Client: This site on indole-3-glycerol-phosphate synthase from Terriglobia mixes carboxylates and arginines with small greasy patches, mostly on helices. How does an antibody Fv cover the grease without stranding the charges?

The target: MAALVEVHDGEELARAVDSGAEILGVNNRDLHTFRVSLDTSLRLAEAIPAGALRVSESGIHSADDIRLLRGAGYQAFLVGEHLMLAPDPAAALRELRT

The starting Fv: VH: DVQLQESGPSLVKPSQTLSLTCSVTGDSFRIDLRSWIRKFPGNRLEYMGYVLFDGVTTYNPSLKSRISITRDTSKNQYYLDLNSVTTEDTATYYCANGLTSYWGQGTLVTVSA VL: DIVLTQSPATLSVTPGNSVSLSCRASQSVFYFLHWYQQKSHESPRLLIKARNQLASGIPSRFSGSGSGTDFTLSINSVETEDFGMYFCQQRLNSIATFGGGTKLEIK

Folding the sequences together gives this model.
Amino acid sequence: MAALVEVHDGEELARAVDSGAEILGVNNRDLHTFRVSLDTSLRLAEAIPAGALRVSESGIHSADDIRLLRGAGYQAFLVGEHLMLAPDPAAALRELRT
Amino acid sequence: DVQLQESGPSLVKPSQTLSLTCSVTGDSFRIDLRSWIRKFPGNRLEYMGYVLFDGVTTYNPSLKSRISITRDTSKNQYYLDLNSVTTEDTATYYCANGLTSYWGQGTLVTVSA
Amino acid sequence: DIVLTQSPATLSVTPGNSVSLSCRASQSVFYFLHWYQQKSHESPRLLIKARNQLASGIPSRFSGSGSGTDFTLSINSVETEDFGMYFCQQRLNSIATFGGGTKLEIK
Repeated sequence: MAALVEVHDGEELARAVDSGAEILGVNNRDLHTFRVSLDTSLRLAEAIPAGALRVSESGIHSADDIRLLRGAGYQAFLVGEHLMLAPDPAAALRELRT
Repeated sequence: DVQLQESGPSLVKPSQTLSLTCSVTGDSFRIDLRSWIRKFPGNRLEYMGYVLFDGVTTYNPSLKSRISITRDTSKNQYYLDLNSVTTEDTATYYCANGLTSYWGQGTLVTVSA
Repeated sequence: DIVLTQSPATLSVTPGNSVSLSCRASQSVFYFLHWYQQKSHESPRLLIKARNQLASGIPSRFSGSGSGTDFTLSINSVETEDFGMYFCQQRLNSIATFGGGTKLEIK
């Protein structure tokens, strides 16, 4: 059973990868400023190993956000404690907002 | 599939503002960090900054008082404004995504009197 | 700022031979080191991302290794299409920096 390992920056990502993490949750909340932006997920995507499941967490509010994150290679999305998987999490997100 | 193309003037006078447009065609959601990069004579590359889809920007500190990167999502374009240019700003300017898997062809901008 | 120093500045090689290009960082970038190729009159092309991940469409004769501050791009059996400039790039933080480049030229 593989656990979700949560990271907030490049150093945490490197340590998680070194420990053999197979499921990586990139949290978009900056631990120092508490600002939330998709910047972290978009920026770190280039460094995630091909074999790891990419999860984006926090700050996901729209179908456009999901489509942008999918373009960066994210396969799962943690929205309001619900885990959403490709291929059509945008449709699920629209249903949740009603 | 996605393509990026720079457009704008090739000659700018010192003290003016250098303004460039990047036009994105194809699946624009493949362009994550809408970036500007420049290559000086002598092959030195400088990452200038980026704008996110939602308008949040991050700039190279060496440029922060002079640079502005904006976007217009309805036109699928994003822009570079570099104020108060000097001859040291002469370079080939590229638009690119964050990891730079997709690059424009580049446009040479010469700053001279 | 994280400074990347590439060596050698120019490398002359006969096609068919193998080469290694060095990139040294002024501080640890962990594995967040990427390699680009730029041929004359072309835009840069991503070769290797995150130290050792081959980019889409890049031949397997290219490989990357290293970590922390020392990184190597290797080209096994150089082909004539490989001549040009090679840059390393780091992105530990939001704003990337590039090395000064290595020119690979025919001997």

Consultant: All structures and binding changes here come from computer modelling, not measurement. Numbering is sequential along each chain. Binder residues carry HC or LC, for heavy or light chain; the rest are the target's. Each round builds on the incumbent, the best design so far.

Client: Take HC T58R, HC L99Y and LC F32Y. HC Thr58 grazes Asp39, HC Leu99 rests on Glu46, and LC Phe32 covers Gly10, Leu13, Ala14 and Ala47. How does the prediction compare with the start?

Consultant: Behind it. HC Arg58 forms a salt bridge with Asp39, and LC Tyr32 hydrogen-bonds to the Gly10 and Ala14 backbone. But with HC Tyr99 against Glu46, LC His34 loses its hydrogen bond there, perhaps outweighing those gains.

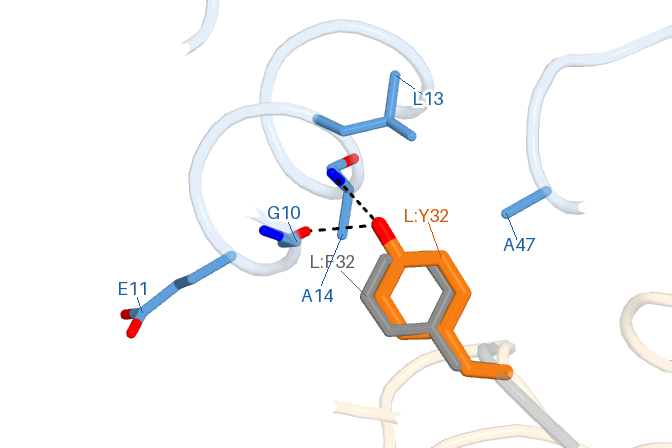
LC F32Y near Gly10, Leu13, Ala14 and Ala47, with the old side chain gray, the new one orange and target residues blue. In every panel, a dashed line is a polar contact in that particular model; the description keeps to bonds found in a majority of the models.

Client: HC Leu99 meets Glu46, LC Lys49 skims it, and LC Arg91 bridges to it while leaning on Arg43. Tighter or looser predicted binding after HC L99F, LC K49I and LC R91I?

Consultant: Much looser, with no reliable placement. Removing positive charges beside Glu46 is a plausible cause.

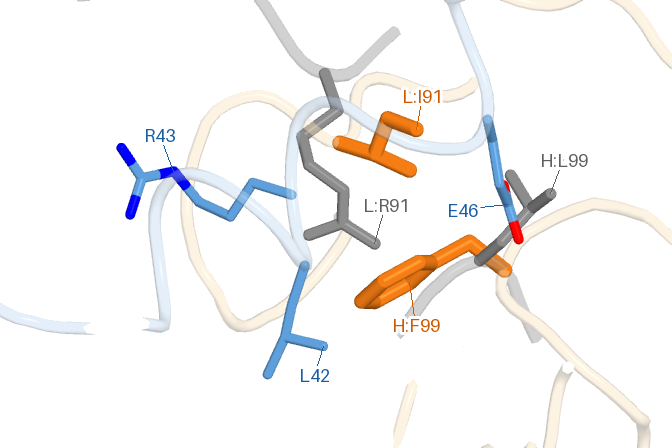
HC L99F and LC R91I near Leu42, Arg43 and Glu46.

Client: HC Leu33 touches Arg43, LC Leu92 brushes it, and HC Phe53 grazes Asp64 and Leu68. Do HC L33V, HC F53S and LC L92F make the modelled binder stickier?

Consultant: No, far less sticky. No dependable complex emerges, so contacts cannot explain why.

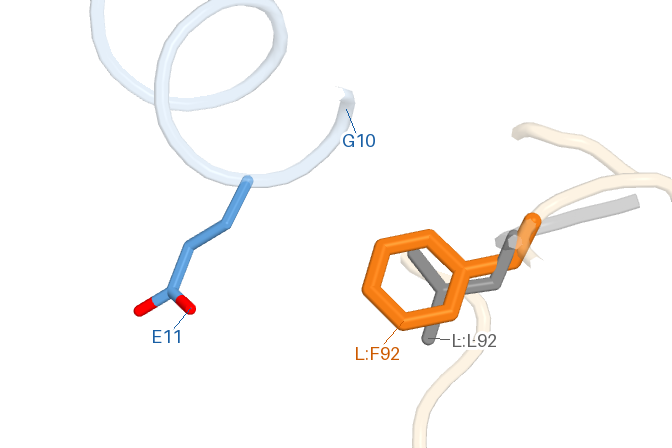
LC L92F beside Gly10 and Glu11.

Client: HC Ile31 skims Leu68, while HC Arg34 and HC Val56 make no lasting contact. Are HC I31N, HC R34W and HC V56Y a predicted upgrade?

Consultant: Yes, and this becomes the incumbent. HC Tyr56 lies against Arg35, Ser37 and Asp39, hydrogen-bonding to Arg35. HC Asn31 makes only glancing contact, HC Trp34 none, and HC Phe29 leaves Asp64, Arg67 and Leu68. The tyrosine's reach may explain the gain, though no swap is isolated.

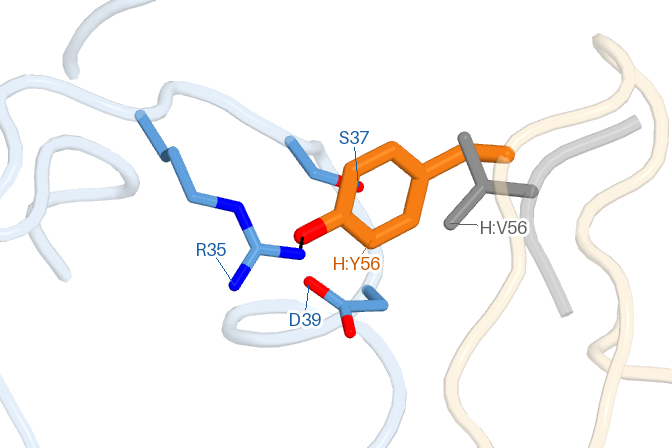
HC V56Y with Arg35, Ser37 and Asp39.

Client: HC Asn31 brushes Leu42, Arg67 and Leu68, LC Phe32 covers the Ala14 patch, and LC Ser94 grazes Arg43. Do HC N31L, LC F32Y and LC S94E reduce predicted affinity?

Consultant: Yes, it seems to decrease. HC Leu31 reaches Asp64 and Leu68, but LC Tyr32 gives up Leu13 while gaining backbone hydrogen bonds. LC Glu94 meets Arg43 yet sits near Asp30, which probably repels it.

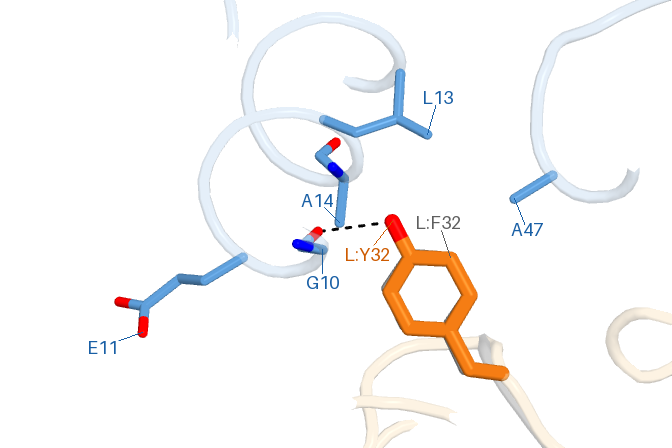
LC F32Y with Gly10, Leu13, Ala14 and Ala47.

Client: HC Asn31 is still peripheral, HC Leu52 lies on Asp39 and Leu42, and LC Leu92 on Gly10. How do HC N31R, HC L52P and LC L92F stack up against the incumbent?

Consultant: Far behind in the prediction, with no trustworthy pose. Proline may distort its loop, or phenylalanine may crowd Gly10.

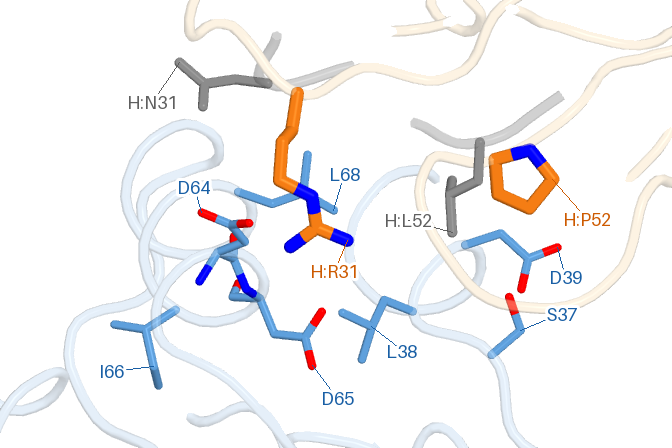
HC N31R and HC L52P, laid onto the earlier design's pose, near Leu38, Asp39, Asp64 and Leu68.

Client: HC Leu52 contacts Asp39 and Leu42, HC Leu99 contacts Glu46, and LC Asn93 skims Arg43. Tighter or looser with HC L52E, HC L99E and LC N93D?

Consultant: Predicted looser. HC Glu52 bonds to Arg35 and Ser37, and LC Asp93 stays marginal, but HC Glu99 faces Glu46. The binder shifts, loosening HC Tyr50's hold on Asp39 and Arg43. Like charges may be responsible.

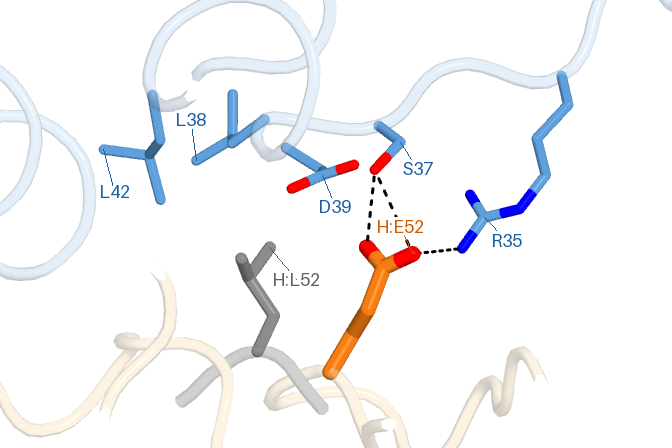
HC L52E among Arg35, Ser37, Asp39 and Leu42.

Client: HC Asp32 grazes Leu42 and Leu68, and HC Leu99 adjoins Glu46. Would HC D32L with HC L99F be stickier?

Consultant: No, it is computed to be much less sticky. HC Leu32 hardly reaches Leu68, HC Phe99 trades Glu46 for Arg43, and LC His34 loses its Glu46 hydrogen bond, as in the HC Tyr99 variant. A ring may disturb this corner.

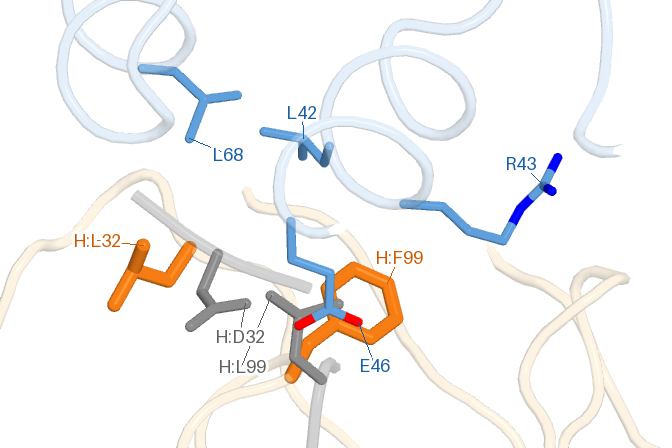
HC L99F and HC D32L with Leu42, Arg43, Glu46 and Leu68.

Client: HC Leu33 spans Asp39, Leu42 and Arg43, while LC Ser94 brushes Arg43. Is HC L33E plus LC S94Y an upgrade?

Consultant: No, a large predicted downgrade. LC Tyr94 leans on Arg43, but HC Glu33 abandons Leu42 and only skims its other neighbours, and the LC His34 bond to Glu46 goes. A carboxylate probably suits neither greasy Leu42 nor acidic Asp39.

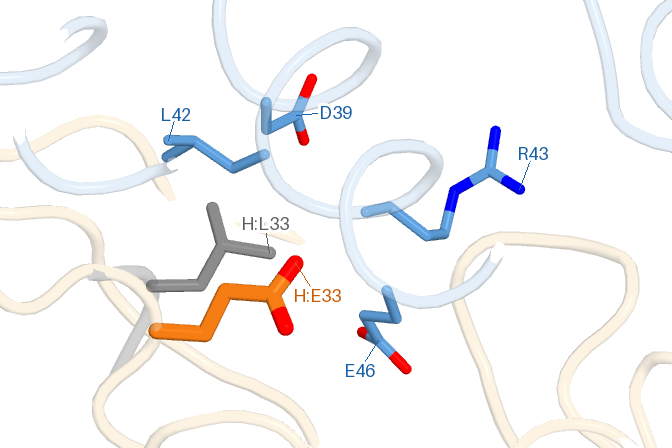
HC L33E near Asp39, Leu42 and Arg43.

Client: HC Phe29 now has no steady partner, and HC Thr58 grazes Asp39. Do HC F29I and HC T58R reduce affinity?

Consultant: No, predicted affinity rises, and both carry forward. HC Ile29 stays off the target, while HC Arg58 forms a salt bridge with Asp39, the likelier contributor. The same arginine featured in the first round's loss, so companion swaps or background evidently matter.

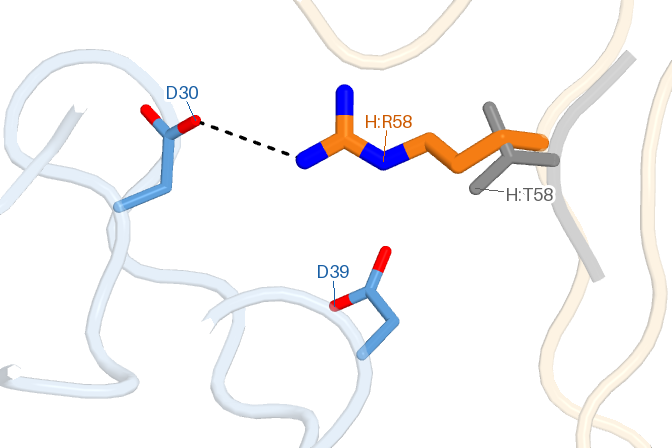
HC T58R with Asp30 and Asp39.

Client: HC Leu52 now rests on Leu38, HC Leu99 on Glu46, and LC Leu92 on Gly10. Where do HC L52G, HC L99R and LC L92F stand against the incumbent?

Consultant: Far behind, the model says, and it cannot place the binder convincingly. Glycine removes a greasy contact, and LC L92F again accompanies an unsettled complex, but blame cannot be divided.

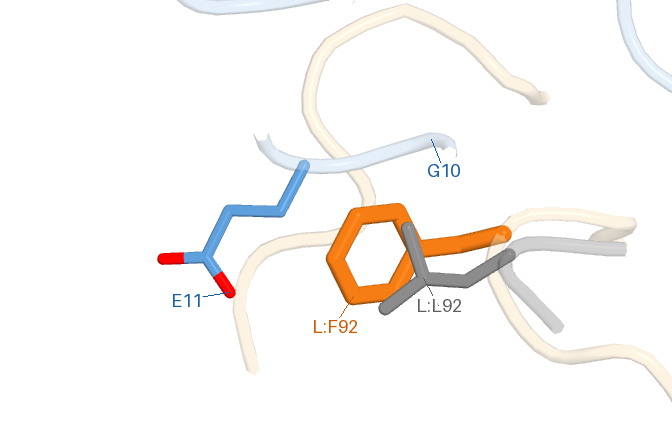
LC L92F next to Gly10 and Glu11.

Client: HC Leu52 touches Leu38, and LC Arg91 pairs with Glu46. LC Tyr31 covers Ala14 and Ala47, hydrogen-bonding to the latter's backbone. Tighter or looser after HC L52H, LC Y31A and LC R91L?

Consultant: Much looser by prediction, without a credible arrangement. Losing a ring, its hydrogen bond and a salt bridge together is probably too costly.

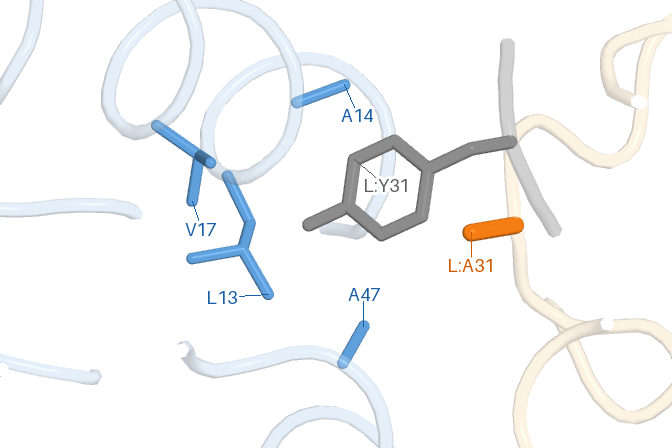
LC Y31A near Leu13, Ala14, Val17 and Ala47.

Client: HC Asp32 skims Leu42 and Leu68, HC Leu33 meets Asp39 and Leu42, and HC Phe53 sits on Leu68. Do HC D32N, HC L33Y and HC F53Y add stickiness?

Consultant: No, the modelled binder is about equally sticky, so the incumbent stays. HC Tyr53 adds Asp64 contact and hydrogen bonds to Asp65, while HC Asn32 remains marginal. HC Tyr33 keeps only Leu42, and HC Tyr50 loses Arg43. Gains and losses may cancel.

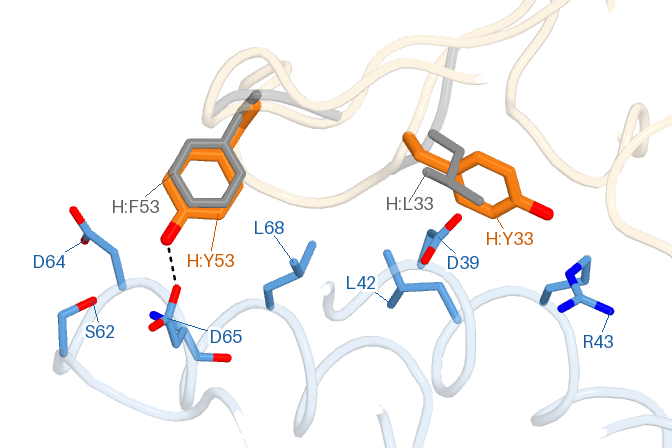
HC F53Y and HC L33Y with Asp39, Leu42, Asp64, Asp65 and Leu68.

Client: With HC Leu33 on Asp39 and Leu42, and HC Leu52 on Leu38, are HC L33A and HC L52Y an upgrade?

Consultant: No, a steep predicted downgrade, with no settled pose. Alanine may leave Leu42 uncovered, and tyrosine may fit poorly where leucine did.

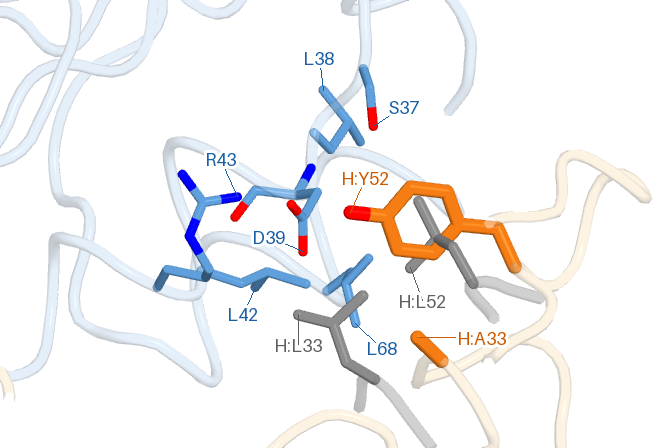
HC L52Y and HC L33A near Leu38, Asp39 and Leu42.

Client: HC Arg30 bridges to Asp64, HC Phe53 covers Leu68, and LC His34 now only brushes Glu46. Do HC R30S, HC F53R and LC H34L reduce affinity?

Consultant: Yes, computed affinity falls sharply, and the placement is uncertain. Plausibly Leu68 misses its aromatic cover and the acids miss their polar partners.

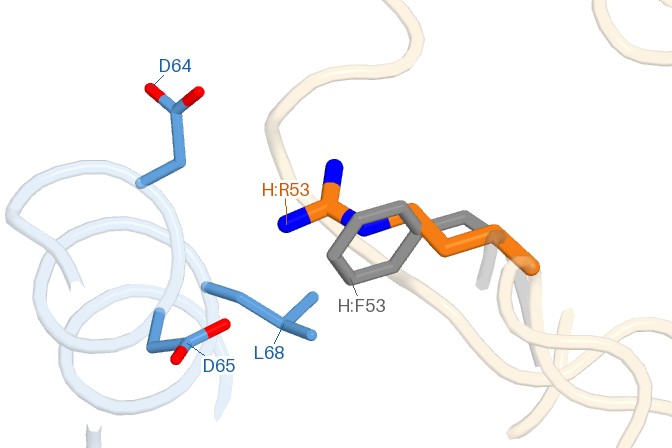
HC F53R near Asp64, Asp65 and Leu68.

Client: HC Leu33 contacts Asp39 and Leu42, HC Phe53 contacts Leu68, and LC His34 grazes Glu46. How do HC L33Y, HC F53Y and LC H34K compare with the incumbent?

Consultant: Ahead in the prediction, so they take over. HC Tyr33 covers Leu42 and Arg43, HC Tyr53 again bonds to Asp65, and LC Lys34 bridges to Glu46 as LC Arg91 lets go. These tyrosines only drew level alongside HC D32N, suggesting that the lysine helps, though keeping HC Asp32 could also matter.

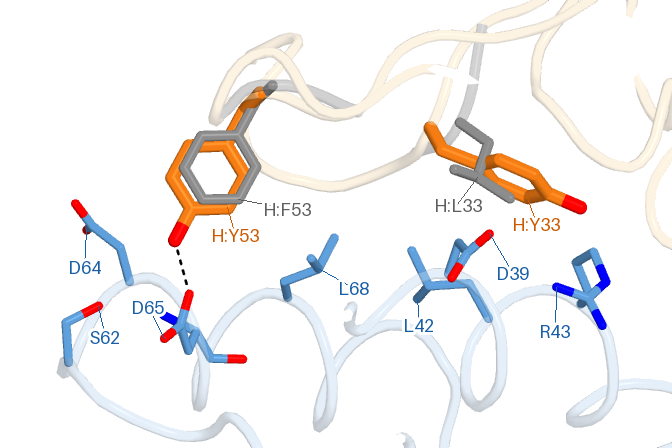
HC F53Y and HC L33Y with Leu42, Arg43, Asp64, Asp65 and Leu68.

Client: HC Arg30 pairs with Asp64, LC Asn93 skims Arg43, and LC Ser94 rests against it. Tighter or looser after HC R30H, LC N93S and LC S94P?

Consultant: Neither, really, as modelled, so the incumbent stands. HC His30 loses the salt bridge, LC Ser93 drifts clear and LC Pro94 keeps Arg43. HC Arg58 regains a bridge to Asp39, perhaps compensating.

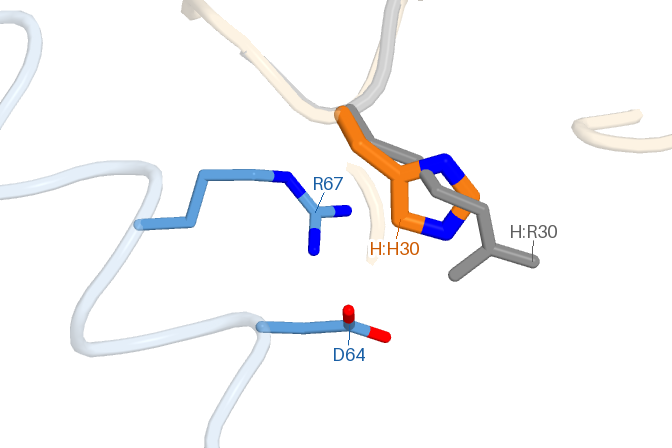
HC R30H beside Asp64 and Arg67.

Client: Which design comes out best?

Consultant: The one carrying HC F29I, I31N, L33Y, R34W, F53Y, V56Y and T58R, plus LC H34K. Its interface is confidently modelled, and it is predicted to bind far better than the start.

Its sequence: VH: DVQLQESGPSLVKPSQTLSLTCSVTGDSIRNDYWSWIRKFPGNRLEYMGYVLYDGYTRYNPSLKSRISITRDTSKNQYYLDLNSVTTEDTATYYCANGLTSYWGQGTLVTVSA VL: DIVLTQSPATLSVTPGNSVSLSCRASQSVFYFLKWYQQKSHESPRLLIKARNQLASGIPSRFSGSGSGTDFTLSINSVETEDFGMYFCQQRLNSIATFGGGTKLEIK

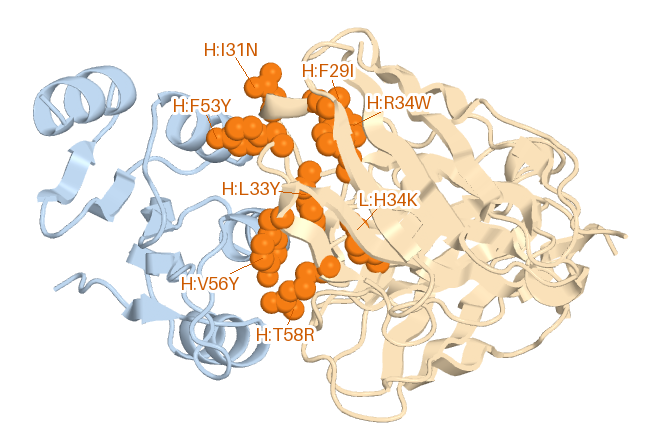
The whole final complex, with the target pale blue, the binder pale orange and side chains that differ from the start as orange spheres.

Client: So what does this target want?

Consultant: The predictions favor positive charges facing its acids: LC Lys34 at Glu46, and HC Arg58 at Asp30 or Asp39, despite nearby Arg43. The HC Arg30 bridge to Asp64 looks more dispensable.

They favor tyrosines where greasy and polar groups meet: HC Tyr50 and HC Tyr56 around Asp39, HC Tyr33 over Leu42 and Arg43, and HC Tyr53 between Leu68 and Asp65. The shallow Ala14 patch suits the rings of LC Phe30, LC Tyr31 and LC Phe32.

They also favor keeping HC Leu52, HC Leu99, LC Arg91, LC Leu92 and LC Phe32, since every variant replacing one fell behind, though always with other swaps present. Avoid adding carboxylates beside Asp30, Asp39 or Glu46, shrinking the cover over Leu42, or stripping positive charge from around Glu46.